# Mutating a minibinder against an MmcQ/YjbR family protein

The target, an MmcQ/YjbR family DNA-binding protein from Eubacteriales: MTGRELTGLCLTWPDAYEDYPFGDEWAVLRHRGTHKIFAMVFEREGKLLMNLKCEPMQAEFWRKVHPQVTPGYHMNKTHWNTIDVNGGLEEETLRGMIDHSWELTAPRERRKSR

The starting binder, 83 residues long: NKAEEILELLEIIMAKDFPEEIAKELLRILVELAARNVKSEEELKELFMTIKMHAYGDLGGNREFVESLMRDIEEYLRRFRRR

The predicted pose of the binder on its target:
């Protein structure tokens, strides 16, 4: 999966839009209404990576069971993970992690639609 | 080292789920502390990037605040480079 494909996947979530506040190297996926970030897509050391928000206990669990999941790079380590997108994680699992982040950052009323 | 101390404070502040207005004030204080105390341009840039990303991640819904913080950070970097 390429960074463009991953960004395109994230844009399929309701009201998602992309932004580049840090320059071209970091794609930031935000909720249109609140402008909160639910995903950041970037490359580092030849890997396609993604920062996703996660409930703290769930974040710890995912780090323990998925070698592709590490504490958030440049993000609060309690609430954010970094995902090695092409590191062998199943696509359905990846989509679930994106959805979890989107739900956590969505306005309360929007969470009902998922 | 000062950069590490500031990063530890940032982690504590963002992990505690402070009310948004309190978190905003604390982030501005951290930017000021970094600008005054961190001597390496490389360390300062990395620290500022981390502060910016935390602000975007947790406070990005307040676009006016985040944009203001970004402008302050850029001004501090310009002043640092002139030293």
């Amino acid at each position: 999966m390429t960074g463009r494909e991953l960004t395109g996947l994230c844009l399929t979530w309701p009201d998602a839009y992309e932004d580049y506040p840090f320059g071209d190297e970091w794609a930031v996926l935000r909720h249109r209404g609140t402008h909160k970030i639910f995903a950041m897509v970037f490359e580092r050391e030849g890997k396609l990576l993604m920062n996703l928000k996660c409930e703290p206990m769930q974040a710890e669990f995912w780090r323990k069971v998925h070698p592709q999941v590490t504490p958030g790079y440049h993000m609060n380590k309690t609430h954010w993970n970094t995902i090695d997108v092409n590191g062998g994680l199943e696509e359905e699992t990846l989509r679930g992690m994106i959805d979890h982040s989107w739900e956590l950052t969505a306005p309360r009323e929007r969470r009902k639609s998922r | 080292n000062k950069a590490e101390e500031i990063l530890e404070l940032l982690e504590i502040i963002m992990a505690k789920d402070f009310p948004e207005e309190i978190a905003k004030e604390l982030l501005r204080i951290l930017v000021e502390l970094a600008a005054r105390n961190v001597k390496s341009e490389e360390e300062l840039k990395e620290l500022f990037m981390t502060i910016k990303m935390h602000a975007y991640g947790d406070l990005g819904g307040n676009r006016e605040f985040v944009e203001s913080l970004m402008r302050d950070i850029e001004e501090y970097l310009r002043r640092f480079r002139r030293r």

The target's site has a hydrophobic patch (Phe22, Trp26, Ile37, Met40), basic residues including Arg30 and Lys53, and a loop spanning His74 to Thr78. The binder's third helix makes most of the contacts, flanked by helices 1 and 4. Every structure and binding effect here comes from computation rather than measurement.

## Step 1: R63N

Q: Does R63N render the binder less effective at binding the target?

A: No, it is predicted to be about equally effective. Binder Arg63, on helix 4, rests against target His35, near the like-charged Arg30. Asn63 makes no lasting contact, and neighbouring Asn62 takes over at His35. Relief from repulsion may offset the hydrogen bonds that binder Glu11 also loses. The starting design remains the current lead.

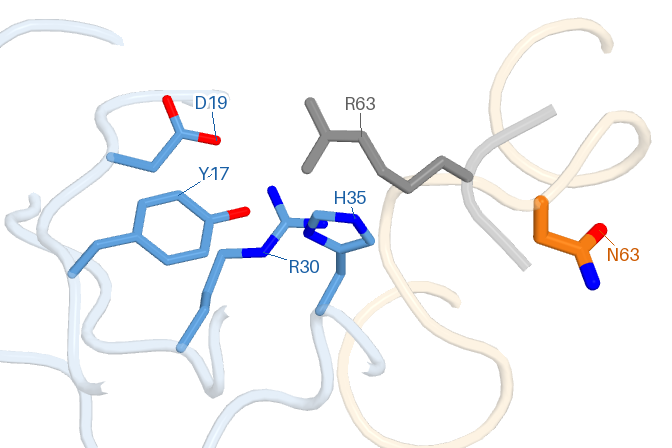
R63N, with the old side chain gray, the new one orange, and target Tyr17, Asp19, Arg30 and His35 blue. In every panel, a dashed line is a polar contact in that particular model; the text counts only contacts that most of the models share.

## Step 2: E46N

Q: Could you let me know whether E46N tends to improve or spoil binding?

A: It seems to do neither in the prediction, and is not kept. Binder Glu46, on helix 3, hydrogen-bonds to target His74, which the shorter asparagine only grazes. That bond appears dispensable.

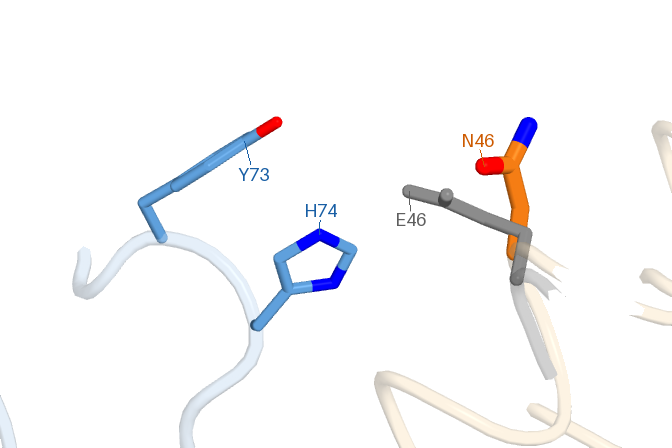
E46N beside target Tyr73 and His74.

## Step 3: A15G

Q: Would ordering A15G give me a better binder than I have now?

A: No, an equivalent binder is expected. Binder Ala15, on helix 1, only brushes target Asn76, Thr78 and His79, so removing its methyl group probably sacrifices little. Alanine stays.

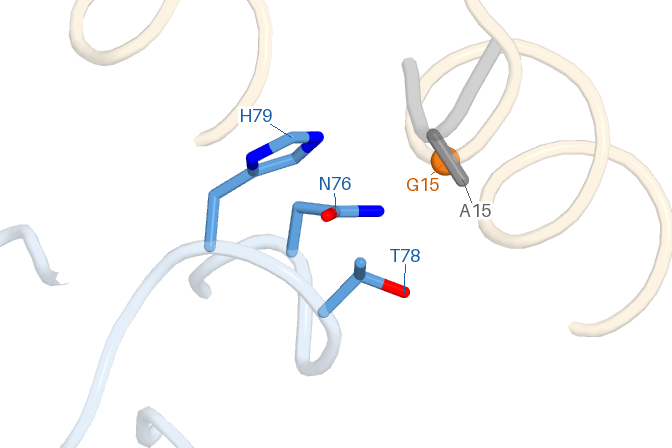
A15G near target Asn76, Thr78 and His79.

## Step 4: M14S and E46D

Q: Can you tell me whether M14S with E46D damages the interface?

A: No, predicted binding likely holds. On binder helix 1, Ser14 meets target Asn76 as methionine does. Asp46 gives up the hydrogen bond to target His74, again suggesting it matters little. Binder Glu11 and Asp58 also lose polar contacts, with no evident compensation. Neither mutation is kept.

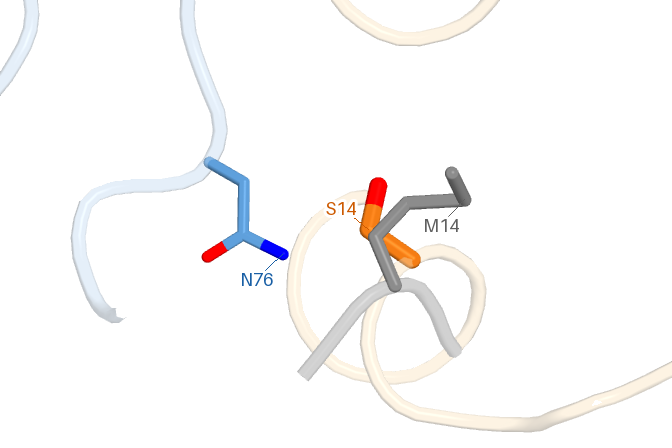
M14S next to target Asn76.

## Step 5: D17P and M53F

Q: Would D17P with M53F strengthen how the binder grips the target?

A: No, the predicted grip weakens, and the binder cannot be placed reliably. In the current lead, Met53 on helix 3 nestles among target Phe22, Trp26, Met40, His74 and Met75, while binder loop residue Asp17 skims target His79. A rigid ring may fit less well than flexible methionine, or proline may strain the loop. Both are dropped.

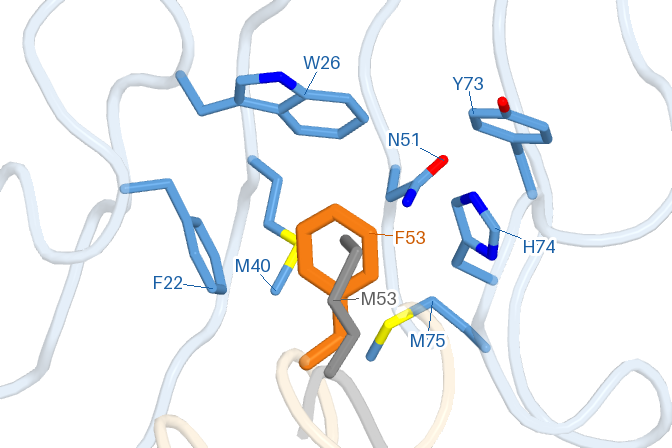
M53F among target Phe22, Trp26, Met40, His74 and Met75.

## Step 6: Y56E

Q: Does Y56E render the binder less effective?

A: No, it is predicted to be far more effective, and becomes the current lead. Binder Tyr56, on helix 3, lies against target Pro21, Phe22 and Ile37. Glu56 still touches Phe22 and Ile37 and adds a salt bridge to Arg30. Glutamate probably suits this border because its methylene groups can meet the hydrophobic patch while its carboxylate pairs with the arginine. The gain comes despite some lost packing at binder Met49 and Met53.

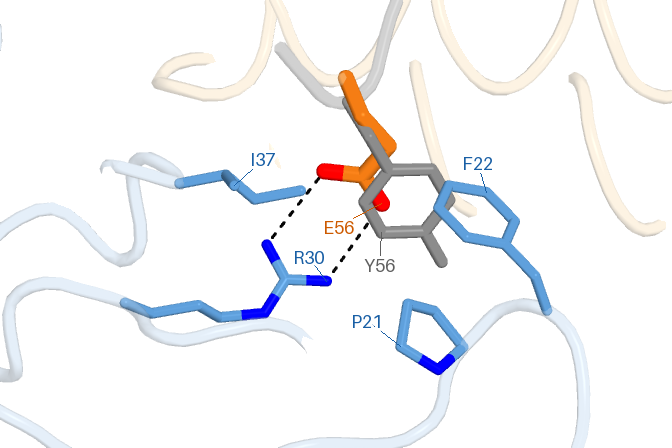
Y56E with target Pro21, Phe22, Arg30 and Ile37.

## Step 7: E46D and M49V

Q: Would ordering E46D with M49V give me a better binder?

A: No, a worse binder is predicted, so the current lead stands. On binder helix 3, Asp46 loses the hydrogen bond to target His74, and Val49 loses methionine's contact with target Phe22. Since E46D is tolerated in step 4, suspicion falls on valine, which is short and less suited to helices, though it is not tested alone.

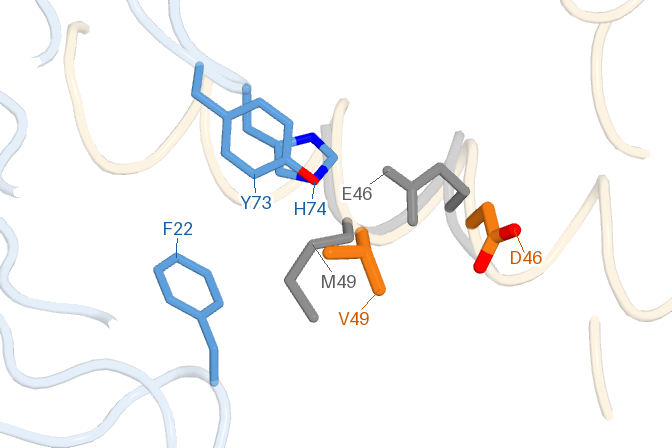
M49V and E46D near target Phe22, Tyr73 and His74.

## Step 8: H54M

Q: Would you be able to tell me whether H54M damages the interface?

A: No, computed binding likely holds. Binder His54, on helix 3, hydrogen-bonds to the target backbone at His74 and Asn76. Methionine gives up those bonds but lies along His74, Met75 and Asn76, so packing may make up the difference. Histidine stays.

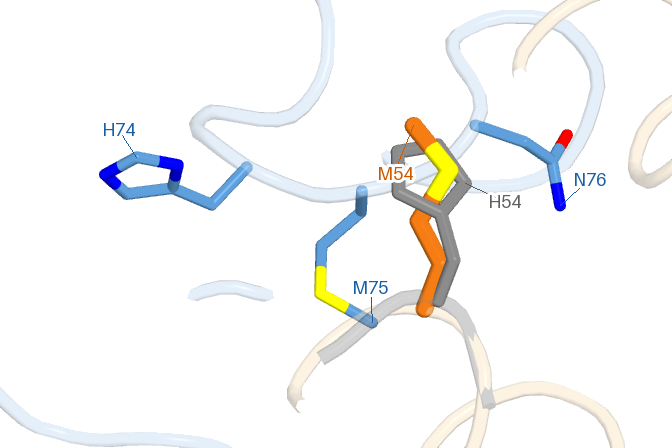
H54M against target His74, Met75 and Asn76.

## Step 9: E11Y

Q: Would E11Y strengthen the binder's grip?

A: No, it greatly weakens the modelled grip and is discarded. In the current lead, Glu11 on helix 1 only grazes target Met75 and Lys77. Tyrosine settles against Lys77, but binder His54 loses its bond to target His74 and its contact with Met75, and binder Glu56 leaves target Ile37. The bulky ring may shift how helix 3 sits.

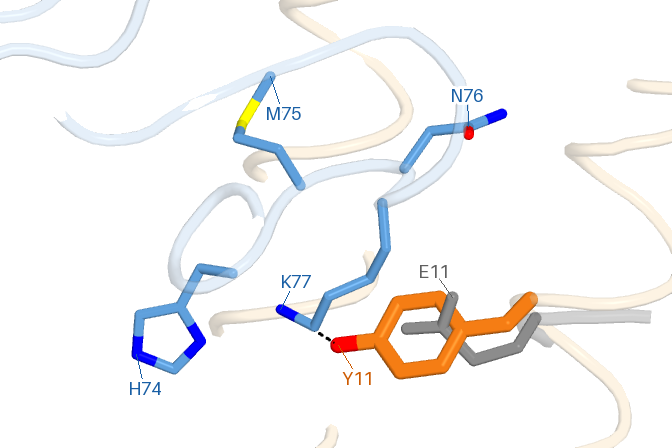
E11Y beside target His74, Met75, Asn76 and Lys77.

## Step 10: D58L

Q: Does D58L make the binder less effective?

A: Yes, far less effective by prediction. In the current lead, Asp58 on helix 3 hydrogen-bonds to target Asn76. Leucine cannot make that bond and finds no stable contact instead, suggesting that this spot favors a polar group. Aspartate stays.

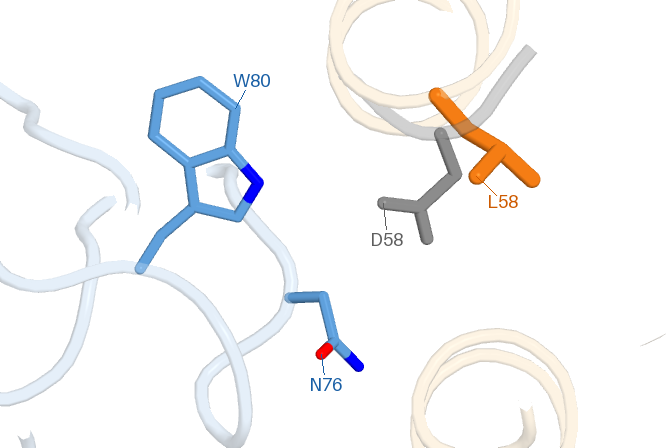
D58L near target Asn76 and Trp80.

## Step 11: G57W

Q: Please let me know whether G57W tends to improve or spoil binding.

A: It tends to spoil predicted binding severely. Binder Gly57, on helix 3, lightly touches target Lys53, Met75 and Trp80. Tryptophan reaches much more of the target, including Ile37, Phe38, Met40 and Asn51, yet binder Glu56 and Arg63 lose their respective contacts with target Ile37 and His35. The ring may act as a wedge where glycine lets the helix lie close. Glycine stays.

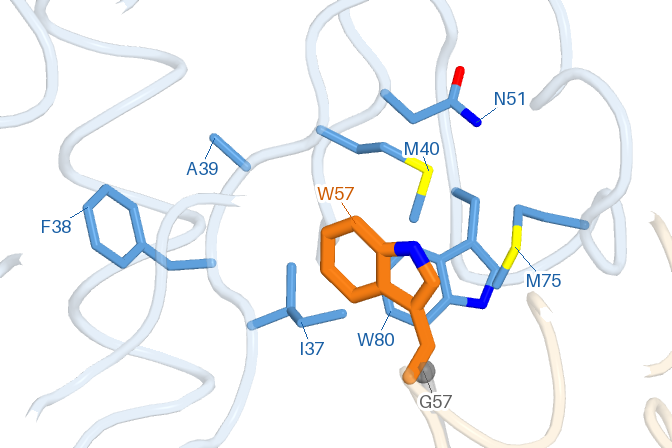
G57W among target Ile37, Phe38, Met40, Asn51, Met75 and Trp80.

## Step 12: G61L

Q: Would ordering G61L give me a better binder?

A: No, a far worse one is predicted, with no dependable bound arrangement. Binder Gly61 sits in the loop between helices 3 and 4, just reaching target Thr34 and Lys36. Leucine might crowd them or resist a turn that glycine makes easily. The current lead is unchanged.

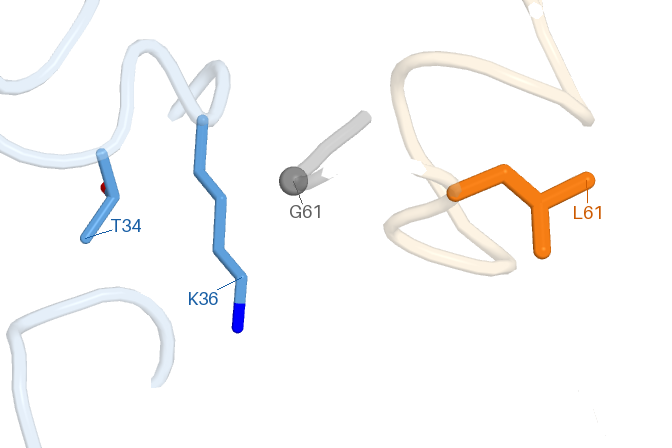
G61L, overlaid on the earlier design's pose, near target Thr34 and Lys36.

## Step 13: A15N and M49L

Q: Can you tell me whether A15N with M49L damages the interface?

A: No, the pair is predicted to benefit binding, and both join the current lead. Where binder Ala15 hardly reaches target Asn76, the amide of Asn15 hydrogen-bonds to Asn76 and Thr78. Binder Leu49 keeps methionine's contact with target Phe22 and adds Trp26 and His74, while binder Met53 regains target Met40. Either the polar bonds or the fuller packing against aromatic rings could explain the gain, and the credit cannot be divided.

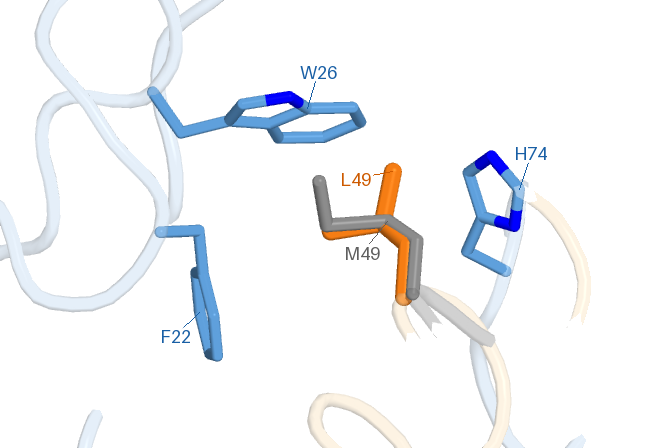
M49L against target Phe22, Trp26 and His74.

## Step 14: E11Y

Q: With Asn15 and Leu49 in place, would E11Y strengthen the grip?

A: No, the predicted grip is again much weaker. Binder Tyr11 now hydrogen-bonds to target Lys53 and His79, replacing glutamate's glancing contacts. On helix 3, however, Leu49 leaves target Phe22, Glu56 leaves target Ile37, and Asp58 loses its bond to target Asn76. As in step 9, new contacts on helix 1 seem to come at helix 3's expense. Glutamate stays.

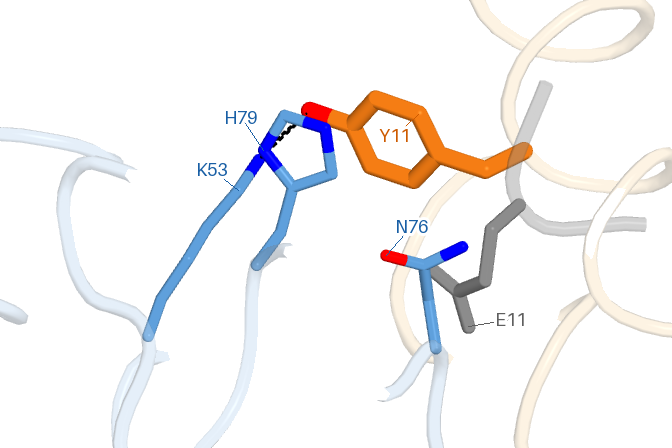
E11Y, with the old binder overlaid on the new pose, near target Lys53, Asn76 and His79.

## Step 15: M53W and R63D

Q: Do M53W and R63D render the binder less effective?

A: Yes, it is computed to be far less effective, and its position on the target becomes uncertain. Tryptophan may overfill the space binder Met53 occupies among target Phe22, Trp26, Met40 and His74. Binder Asp63 reverses the charge near target Arg30. Position 63 tolerates asparagine in step 1, which points toward tryptophan without clearing aspartate. Neither is kept.

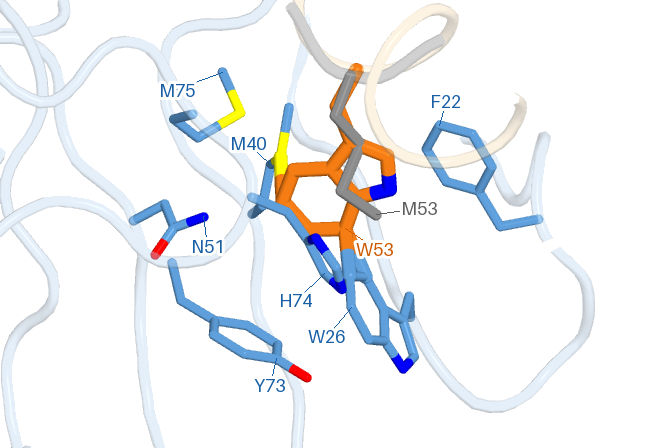
M53W among target Phe22, Trp26, Met40 and His74.

## Step 16: N15T and M53S

Q: I would appreciate knowing whether N15T with M53S tends to improve or spoil binding.

A: It tends to spoil modelled binding badly. Binder Thr15 touches target Thr78 but lacks asparagine's hydrogen bonds. Binder Ser53 retains only target His74, abandoning Phe22, Trp26 and Met40. A small polar side chain probably leaves this hydrophobic patch underfilled, though both mutations may contribute. The current lead stands.

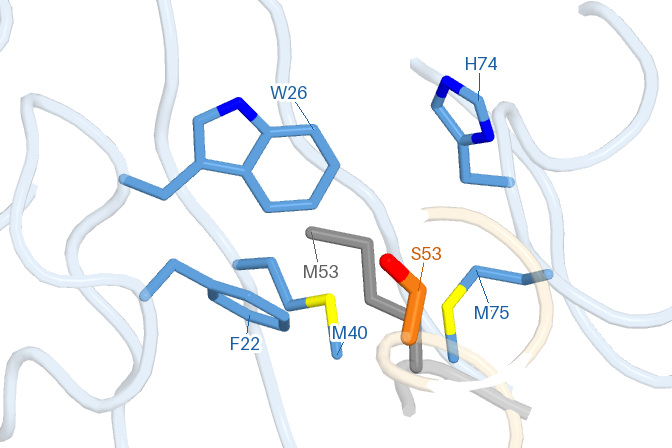
M53S with target Phe22, Trp26, Met40, His74 and Met75.

## Step 17: L49K and E56Y

Q: Would ordering L49K with E56Y give me a better binder?

A: No, a much worse binder is expected, and no trustworthy complex emerges. Lysine puts a charge where binder Leu49 meets target Phe22 and Trp26, while tyrosine removes the carboxylate that pairs with target Arg30. Step 6 suggests that the reversal is costly, but lysine's share is unknown. Both are dropped.

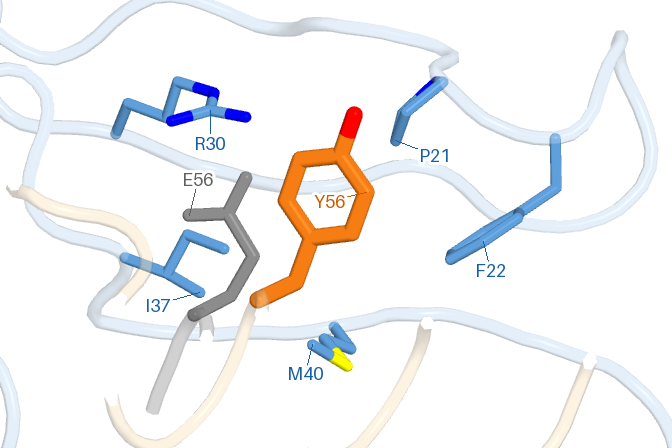
E56Y beside target Pro21, Phe22, Arg30, Ile37 and Met40.

## Step 18: H54N and M70S

Q: Could you tell me whether H54N with M70S damages the interface?

A: Yes, predicted binding likely suffers, and neither is kept. Binder Asn54 preserves histidine's hydrogen bonds to the target backbone at His74 and Asn76. On binder helix 4, Ser70 loses methionine's contact with target Phe22. That lost hydrophobic cover is a plausible cause, although the mutations are not tested separately.

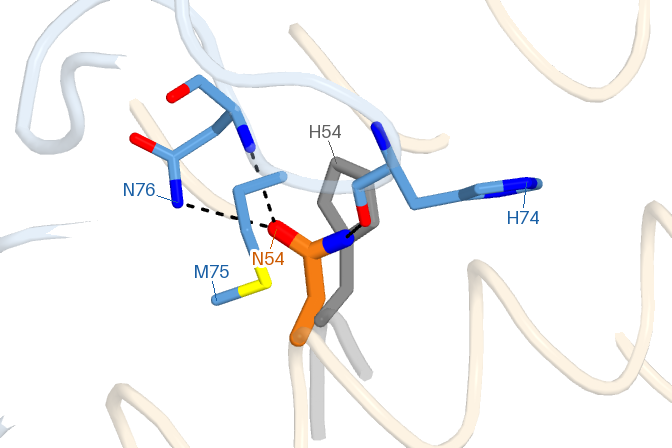
H54N beside target His74, Met75 and Asn76.

## The final design

The best design carries A15N, M49L and Y56E, and is predicted to bind far better than the start, with a confidently modelled interface.

Its sequence: NKAEEILELLEIIMNKDFPEEIAKELLRILVELAARNVKSEEELKELFLTIKMHAEGDLGGNREFVESLMRDIEEYLRRFRRR

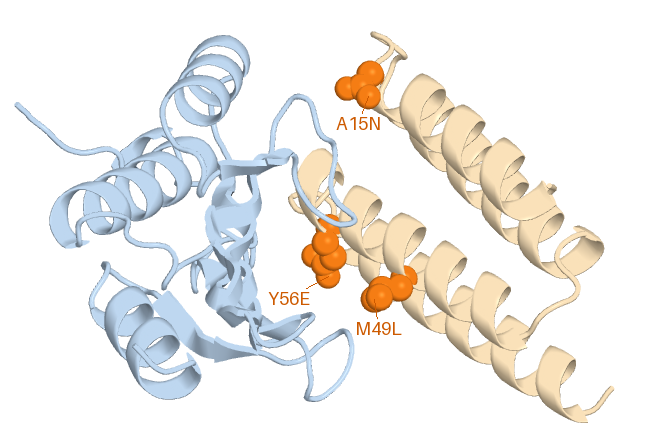
The final complex, with the target pale blue, the binder pale orange and the side chains that differ from the start as orange spheres.

## What this target wants

The predictions favor a binder whose third helix covers the hydrophobic patch and offers polar partners at its edges. The clearest preference is for glutamate at binder position 56, paired with target Arg30. Over target Phe22 and Trp26, they favor medium-sized hydrophobic side chains, binder Leu49 and Met53, with Met70 also covering Phe22, although that evidence comes from paired mutations.

Along the target loop, they favor hydrogen bonding from binder Asp58 and possibly Asn15. Binder position 54 accepts histidine or methionine, and positions 46 and 63 tolerate asparagine in the starting design.

The predictions argue against bulky replacements for binder Gly57 and Gly61, tyrosine at 11 and leucine at 58, and more tentatively against aromatics or serine at 53 and valine or lysine at 49. They also disfavor bulky additions that win new contacts while appearing to unseat helix 3.